# Side-chain changes in a nanobody against aldoketomutase

The nanobody covers a surface of aldoketomutase from a Rhodospirillaceae bacterium that comprises two helical segments, a short stretch of strand and nearby loops. This surface mixes leucine and methionine side chains with acidic residues and exposed backbone groups.

Target sequence: MADGNGGMRIRHTMIRVSDLRRSIEFYTQLLGMDLMRTRENEARGERVAYVGYGNEYSNHALELVEMMVPPDEYVHGNTYGHVALLVPSVEEMSAELKKAGVEFVLEPHSPRPDNPNLIAFIRDPDGYEVELTERG

Starting nanobody sequence: QVQLVESGGALVQPGGSLRLSCAASGFTVSTKSMRWYRQAPGKEREWVAGMILIGGYISYEDSVKGRFTISRDDARNTVYLQMNSLKPEDTAVYYCNVIIGENYWGQGTQVTVSS

Predicted structure:
Amino acid sequence: MADGNGGMRIRHTMIRVSDLRRSIEFYTQLLGMDLMRTRENEARGERVAYVGYGNEYSNHALELVEMMVPPDEYVHGNTYGHVALLVPSVEEMSAELKKAGVEFVLEPHSPRPDNPNLIAFIRDPDGYEVELTERG
Amino acid sequence: QVQLVESGGALVQPGGSLRLSCAASGFTVSTKSMRWYRQAPGKEREWVAGMILIGGYISYEDSVKGRFTISRDDARNTVYLQMNSLKPEDTAVYYCNVIIGENYWGQGTQVTVSS
Repeated sequence: MADGNGGMRIRHTMIRVSDLRRSIEFYTQLLGMDLMRTRENEARGERVAYVGYGNEYSNHALELVEMMVPPDEYVHGNTYGHVALLVPSVEEMSAELKKAGVEFVLEPHSPRPDNPNLIAFIRDPDGYEVELTERG
Repeated sequence: QVQLVESGGALVQPGGSLRLSCAASGFTVSTKSMRWYRQAPGKEREWVAGMILIGGYISYEDSVKGRFTISRDDARNTVYLQMNSLKPEDTAVYYCNVIIGENYWGQGTQVTVSS
């Protein structure tokens, strides 16, 4: 069960951001993530931050990449969905995020009539959707 | 000019208790998630405890759960780490941390648990 996959796991999910400092503030301050590490890749023209919960060696990270020479615009298209975060209380956390001015795509609600657990969808600073989920 | 100054580190016997303080300046501790890390000789710095801004949720690394308590005094702009039932493996330099676009660290305070 816990390691029936030989220790394989998803390590990082990467998204490009227009302002690395702003994105770090959003994920660490408003969503409670740790800033696991940062790096620059001069050969690829990238500034990179890894954010997530706890220590990187055992936990998934969102890899935030800012291009040193940004394009005129980032085009998200219609294929990217979202990452989902497990939080202690969707309702309580959503109330705090609203006070902080975070945009909601979908307010807290039950995804099905018989599911007591709530979900919500918010937008990060670049418009990426983030799902908040809870385990009752 | 974000600054964090840790204090309270000492030599204590196994089973002892110690309270660390992190005096902050250049920002208000109640407006940021605050964390404690530690670094043992020859090891990587590791996360120990966190107090996240949203919801005031508190979390601990497994090896310190039930023994360590993070807290905050807003009037003094100070974060604390109460450490009870100390073990030799808790020996490390302890660092207070805040993230404001990047990581900020204090100079650290040495905790040594030894008989």

Numbering is sequential along each chain and follows no antibody scheme. All structures and outcomes here come from computation, not laboratory measurement. Each trial modifies the incumbent, the best design so far.

## 1. Isoleucine 99 to glutamate and glycine 101 to serine

Both changes lie in CDR3. Binder Ile99 rests against target Thr28, Asp34 and Leu35, and its backbone hydrogen-bonds to Gln29. The backbone of binder Gly101 bonds to target Glu25.

Carrying both changes, the binder is predicted to bind far worse than the incumbent, so the starting design stays. No reliable bound arrangement emerges. Placing a charge against target Leu35 may be costly, but the effects of the two changes cannot be separated.

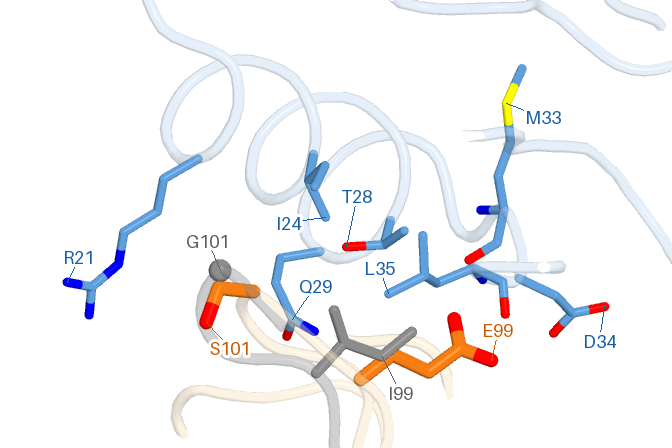
Isoleucine 99 to glutamate and glycine 101 to serine, with old side chains gray, new ones orange, and target residues including Thr28, Asp34 and Leu35 blue. The close-ups each come from a single predicted structure, whose polar contacts are dashed; only those that persist from model to model count as bonds in the text.

## 2. Isoleucine 99 to valine

This change removes one carbon from the binder side chain that meets target Thr28, Asp34 and Leu35. With valine engineered in, the target is expected to find the binder a tighter partner, and the variant becomes the incumbent.

Binder Val99 keeps its predecessor's contacts except target Asp34, while binder Ile54 loses touch with target Met93. The smaller branched hydrophobe probably fits more easily against the helix and strand.

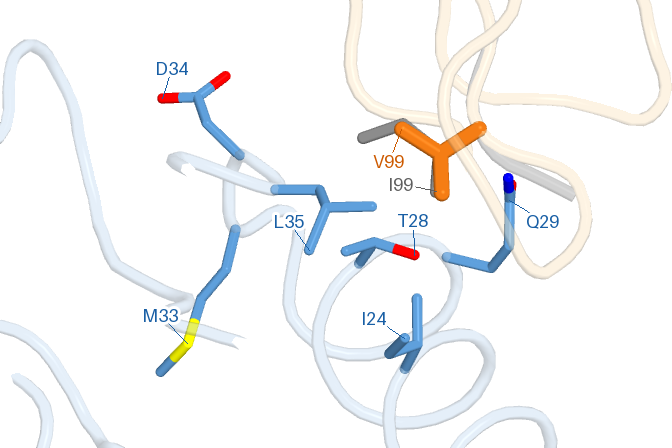
Isoleucine 99 to valine, with target Thr28, Gln29, Asp34 and Leu35.

## 3. Valine 99 to asparagine

A polar amide replaces binder Val99, which lies against target Thr28 and Leu35. Of the two designs, the better predicted binder is by far the incumbent. The variant cannot be placed on the target with confidence. Since the residues are similar in size, the position likely needs a nonpolar, branched side chain.

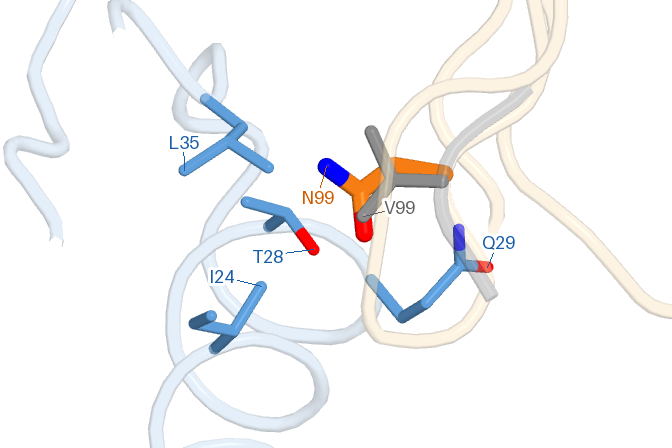
Valine 99 to asparagine, with target Ile24, Thr28, Gln29 and Leu35.

## 4. Isoleucine 52 to aspartate and asparagine 103 to glutamine

Binder Ile52, in CDR2, touches target Gly32. Binder Asn103, in CDR3, rests on target Leu35 and hydrogen-bonds to its backbone.

With both swapped, the design ends up a much weaker binder in the prediction and is dropped. Its position on the target is uncertain. Aspartate may be repelled by target Asp34, or the longer glutamine may misplace its amide; either change could be responsible.

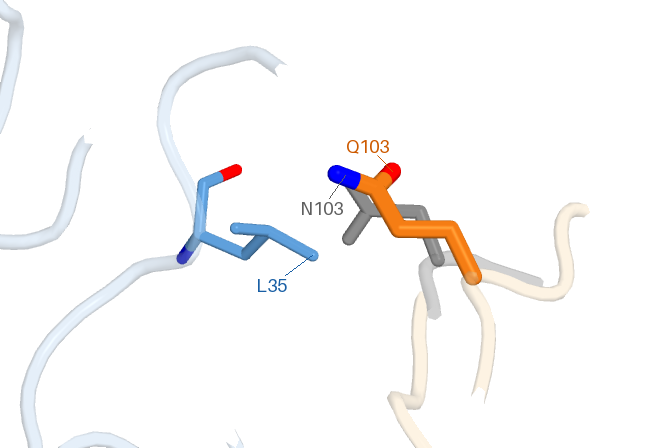
Asparagine 103 to glutamine beside target Leu35, with the variant superimposed on the earlier design's pose.

## 5. Isoleucine 52 to proline

Here binder Ile52, the contact with target Gly32, changes alone. Proline is predicted to leave the binder far less able to bind, and isoleucine stays. There is no dependable model of this complex. Proline restricts the backbone and lacks an amide hydrogen, so it may distort CDR2.

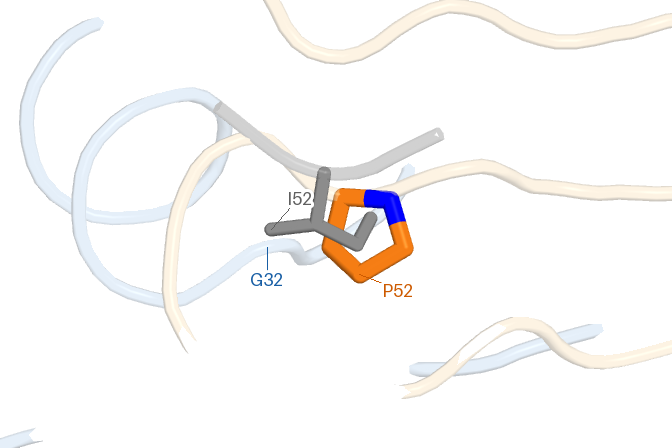
Isoleucine 52 to proline, with target Gly32.

## 6. Isoleucine 54 to leucine

Binder Ile54, in CDR2, nestles among target Leu30, Glu96 and Leu97, and leucine shifts its branch point. The variant complex is computed to hold together much less tightly than the incumbent's, and the change is discarded. No clear binding mode appears. Because size and hydrophobicity are conserved, shape probably matters at this spot between the helices.

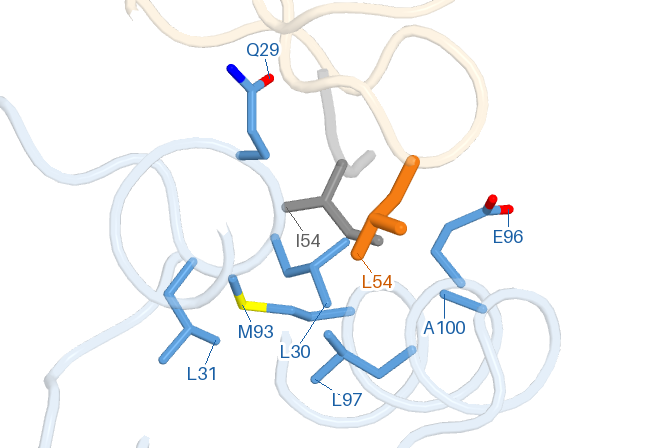
Isoleucine 54 to leucine, with target Leu30, Met93, Glu96 and Leu97.

## 7. Serine 33 to arginine

Binder Ser33, in CDR1, only grazes target Thr28 and Gln29 in the incumbent. Carrying arginine there, the binder is predicted to bind far worse, so serine stays. The variant finds no convincing position on the target, plausibly because the long side chain has no room beside the helix.

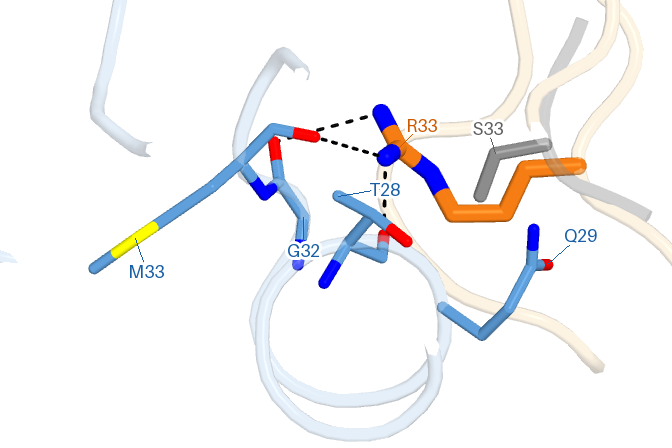
Serine 33 to arginine, with target Thr28, Gln29, Gly32 and Met33.

## 8. Tyrosine 57 to histidine

Binder Tyr57, in CDR2, lies against target Pro88 and hydrogen-bonds to Glu92. If histidine is introduced, the target is expected to find the binder a far looser partner, and the incumbent stands. The new contacts cannot be assigned reliably. The smaller, more polar ring may cover the target proline poorly.

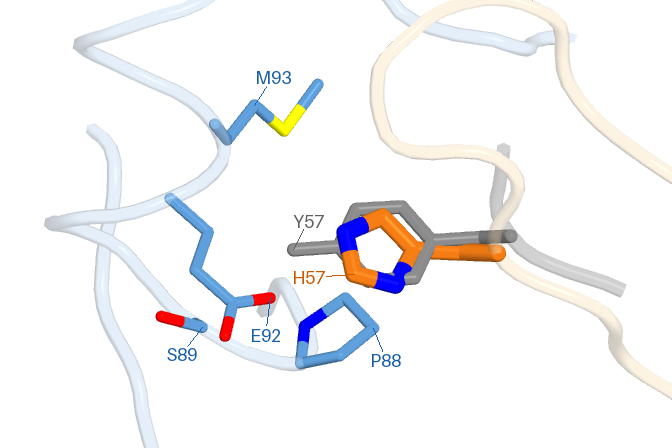
Tyrosine 57 to histidine, with target Pro88, Ser89, Glu92 and Met93.

## 9. Isoleucine 52 to methionine and tyrosine 57 to tryptophan

These changes replace binder Ile52, which touches target Gly32, and binder Tyr57, which meets target Pro88 and Glu92. Between incumbent and variant, the better predicted binder is the variant, and both changes are carried forward.

Binder Met52 reaches target Leu31, Gly32 and Met93. Binder Trp57 gives up the hydrogen bond but lies against target Pro88, Glu92 and Met93. Broader nonpolar contact from a flexible chain and a larger ring may explain the gain, though neither change can be credited alone.

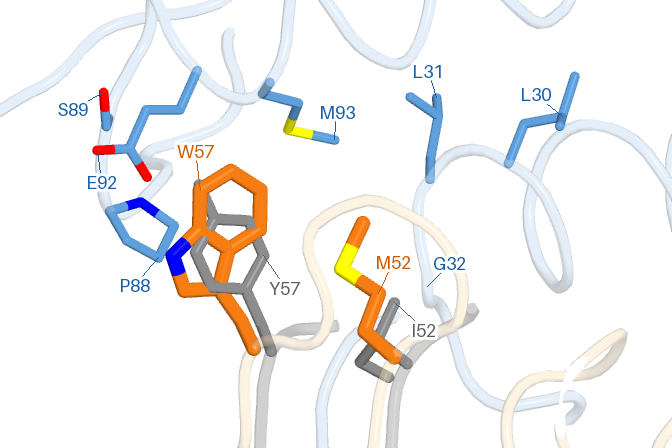
Isoleucine 52 to methionine and tyrosine 57 to tryptophan, with target Leu31, Gly32, Pro88, Glu92 and Met93.

## 10. Lysine 32 to leucine

Binder Lys32, in CDR1, leans on target Gln29. With leucine swapped in, predicted binding ends up about the same, and the incumbent is kept. Leucine makes the same contact, suggesting that the positive charge contributes little.

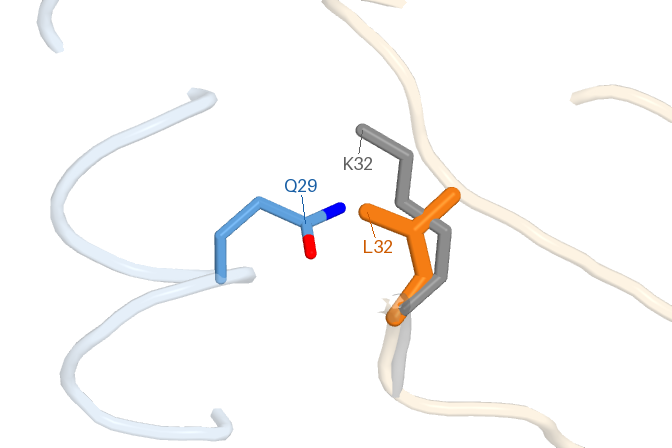
Lysine 32 to leucine, with target Gln29.

## 11. Lysine 32 to tyrosine

An aromatic residue now replaces binder Lys32 beside target Gln29. The change is predicted to leave the binder about as able to bind as before, and lysine stays. Tyrosine also rests on target Gln29, so this contact appears to accept quite different side chains.

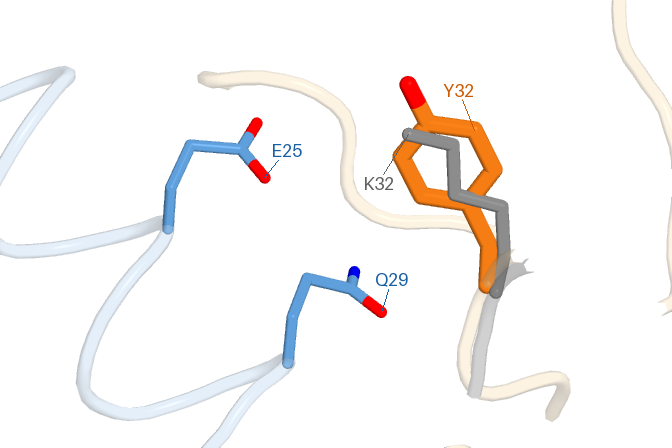
Lysine 32 to tyrosine, with target Glu25 and Gln29.

## 12. Serine 33 to threonine

This change adds a methyl group to binder Ser33, which lightly brushes target Thr28 and Gln29. The resulting complex is modelled as less tightly bound than the incumbent's, and the change is dropped.

Binder Thr33 forms hydrogen bonds with target Gln29, including its backbone, but binder framework residue Trp47 loses its contacts with target Gly54 and Asn55. The added bulk may shift the nanobody, so that local gains cost contacts elsewhere.

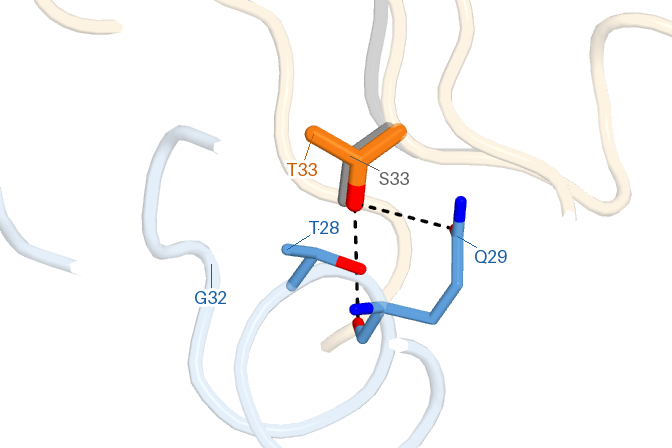
Serine 33 to threonine, with target Thr28, Gln29 and Gly32.

## 13. Asparagine 103 to histidine

Binder Asn103 touches target Leu35 and hydrogen-bonds to its backbone. Carrying histidine instead, the binder is predicted to bind far worse than the incumbent, which is retained. Histidine preserves both interactions, so the contacts do not explain the loss.

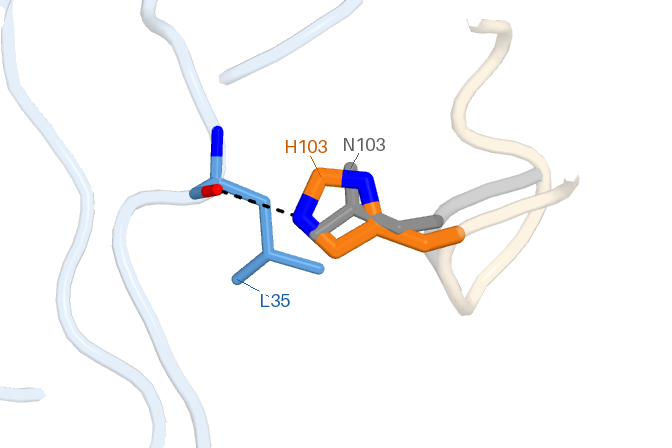
Asparagine 103 to histidine, with target Leu35.

## 14. Serine 33 to glycine

This change removes the side chain of binder Ser33, a residue in marginal contact with target Thr28 and Gln29. With glycine built in, the target is expected to find the binder a tighter partner, and the variant becomes the incumbent.

The backbone of binder Gly33 hydrogen-bonds to target Gln29. Glycine probably allows a closer approach to the helix, consistent with the progressively poorer predictions for serine, threonine and arginine.

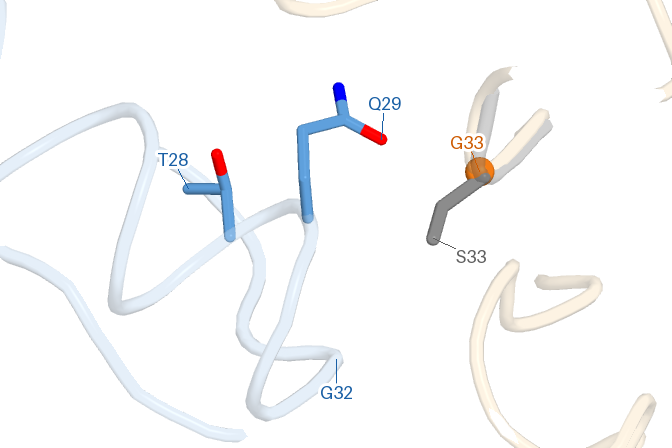
Serine 33 to glycine, with target Thr28, Gln29 and Gly32.

## 15. Methionine 52 to arginine

Arginine replaces binder Met52, which in the current incumbent touches only target Gly32. Of the two designs, neither is clearly the better predicted binder, so methionine stays.

Binder Arg52 keeps that contact, hydrogen-bonds to the backbone of target Gly32 and forms a salt bridge with target Asp34. The cost of stripping water from the charged group may offset these additions.

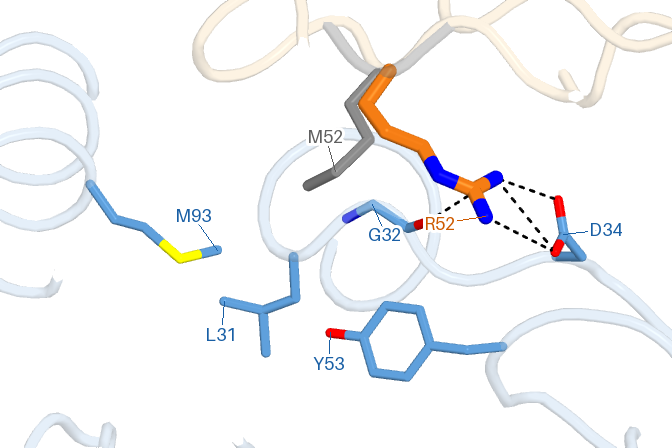
Methionine 52 to arginine, with target Leu31, Gly32, Asp34 and Met93.

## The final design and what the target favors

The best design comes from trial 14 and combines serine 33 to glycine, isoleucine 52 to methionine, tyrosine 57 to tryptophan and isoleucine 99 to valine. It is predicted to bind far better than the starting nanobody, with a confidently modelled interface.

Final nanobody sequence: QVQLVESGGALVQPGGSLRLSCAASGFTVSTKGMRWYRQAPGKEREWVAGMMLIGGWISYEDSVKGRFTISRDDARNTVYLQMNSLKPEDTAVYYCNVVIGENYWGQGTQVTVSS

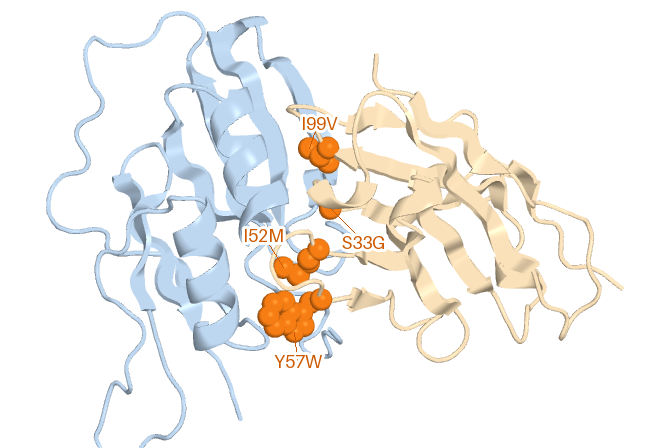
The final complex, with the target pale blue, the binder pale orange and side chains that differ from the start as orange spheres.

Along target Thr28 to Leu35, the predictions favor compact binder residues: glycine at 33, valine at 99 and asparagine at 103. Toward target Pro88 and the following helix, they favor isoleucine at binder position 54 and a large aromatic ring at 57, with tryptophan tested only alongside methionine 52. Long, flexible methionine and arginine serve about equally at binder position 52, and binder position 32 accepts lysine, leucine or tyrosine.

Other modelled contacts support the interface but are not tested individually. Binder Arg35 forms a salt bridge with target Asp34, and binder Trp47 meets target Asp34, Gly54 and Asn55. The backbones of binder Ile100 and Gly101 bond to target Arg21 and Glu25, respectively.

In the binder, the predictions argue against added bulk at 33, proline at 52, leucine at 54, histidine at 57 or 103, and polar side chains at 99. Overall, they favor a close fit of shape over additional hydrogen bonds or salt bridges.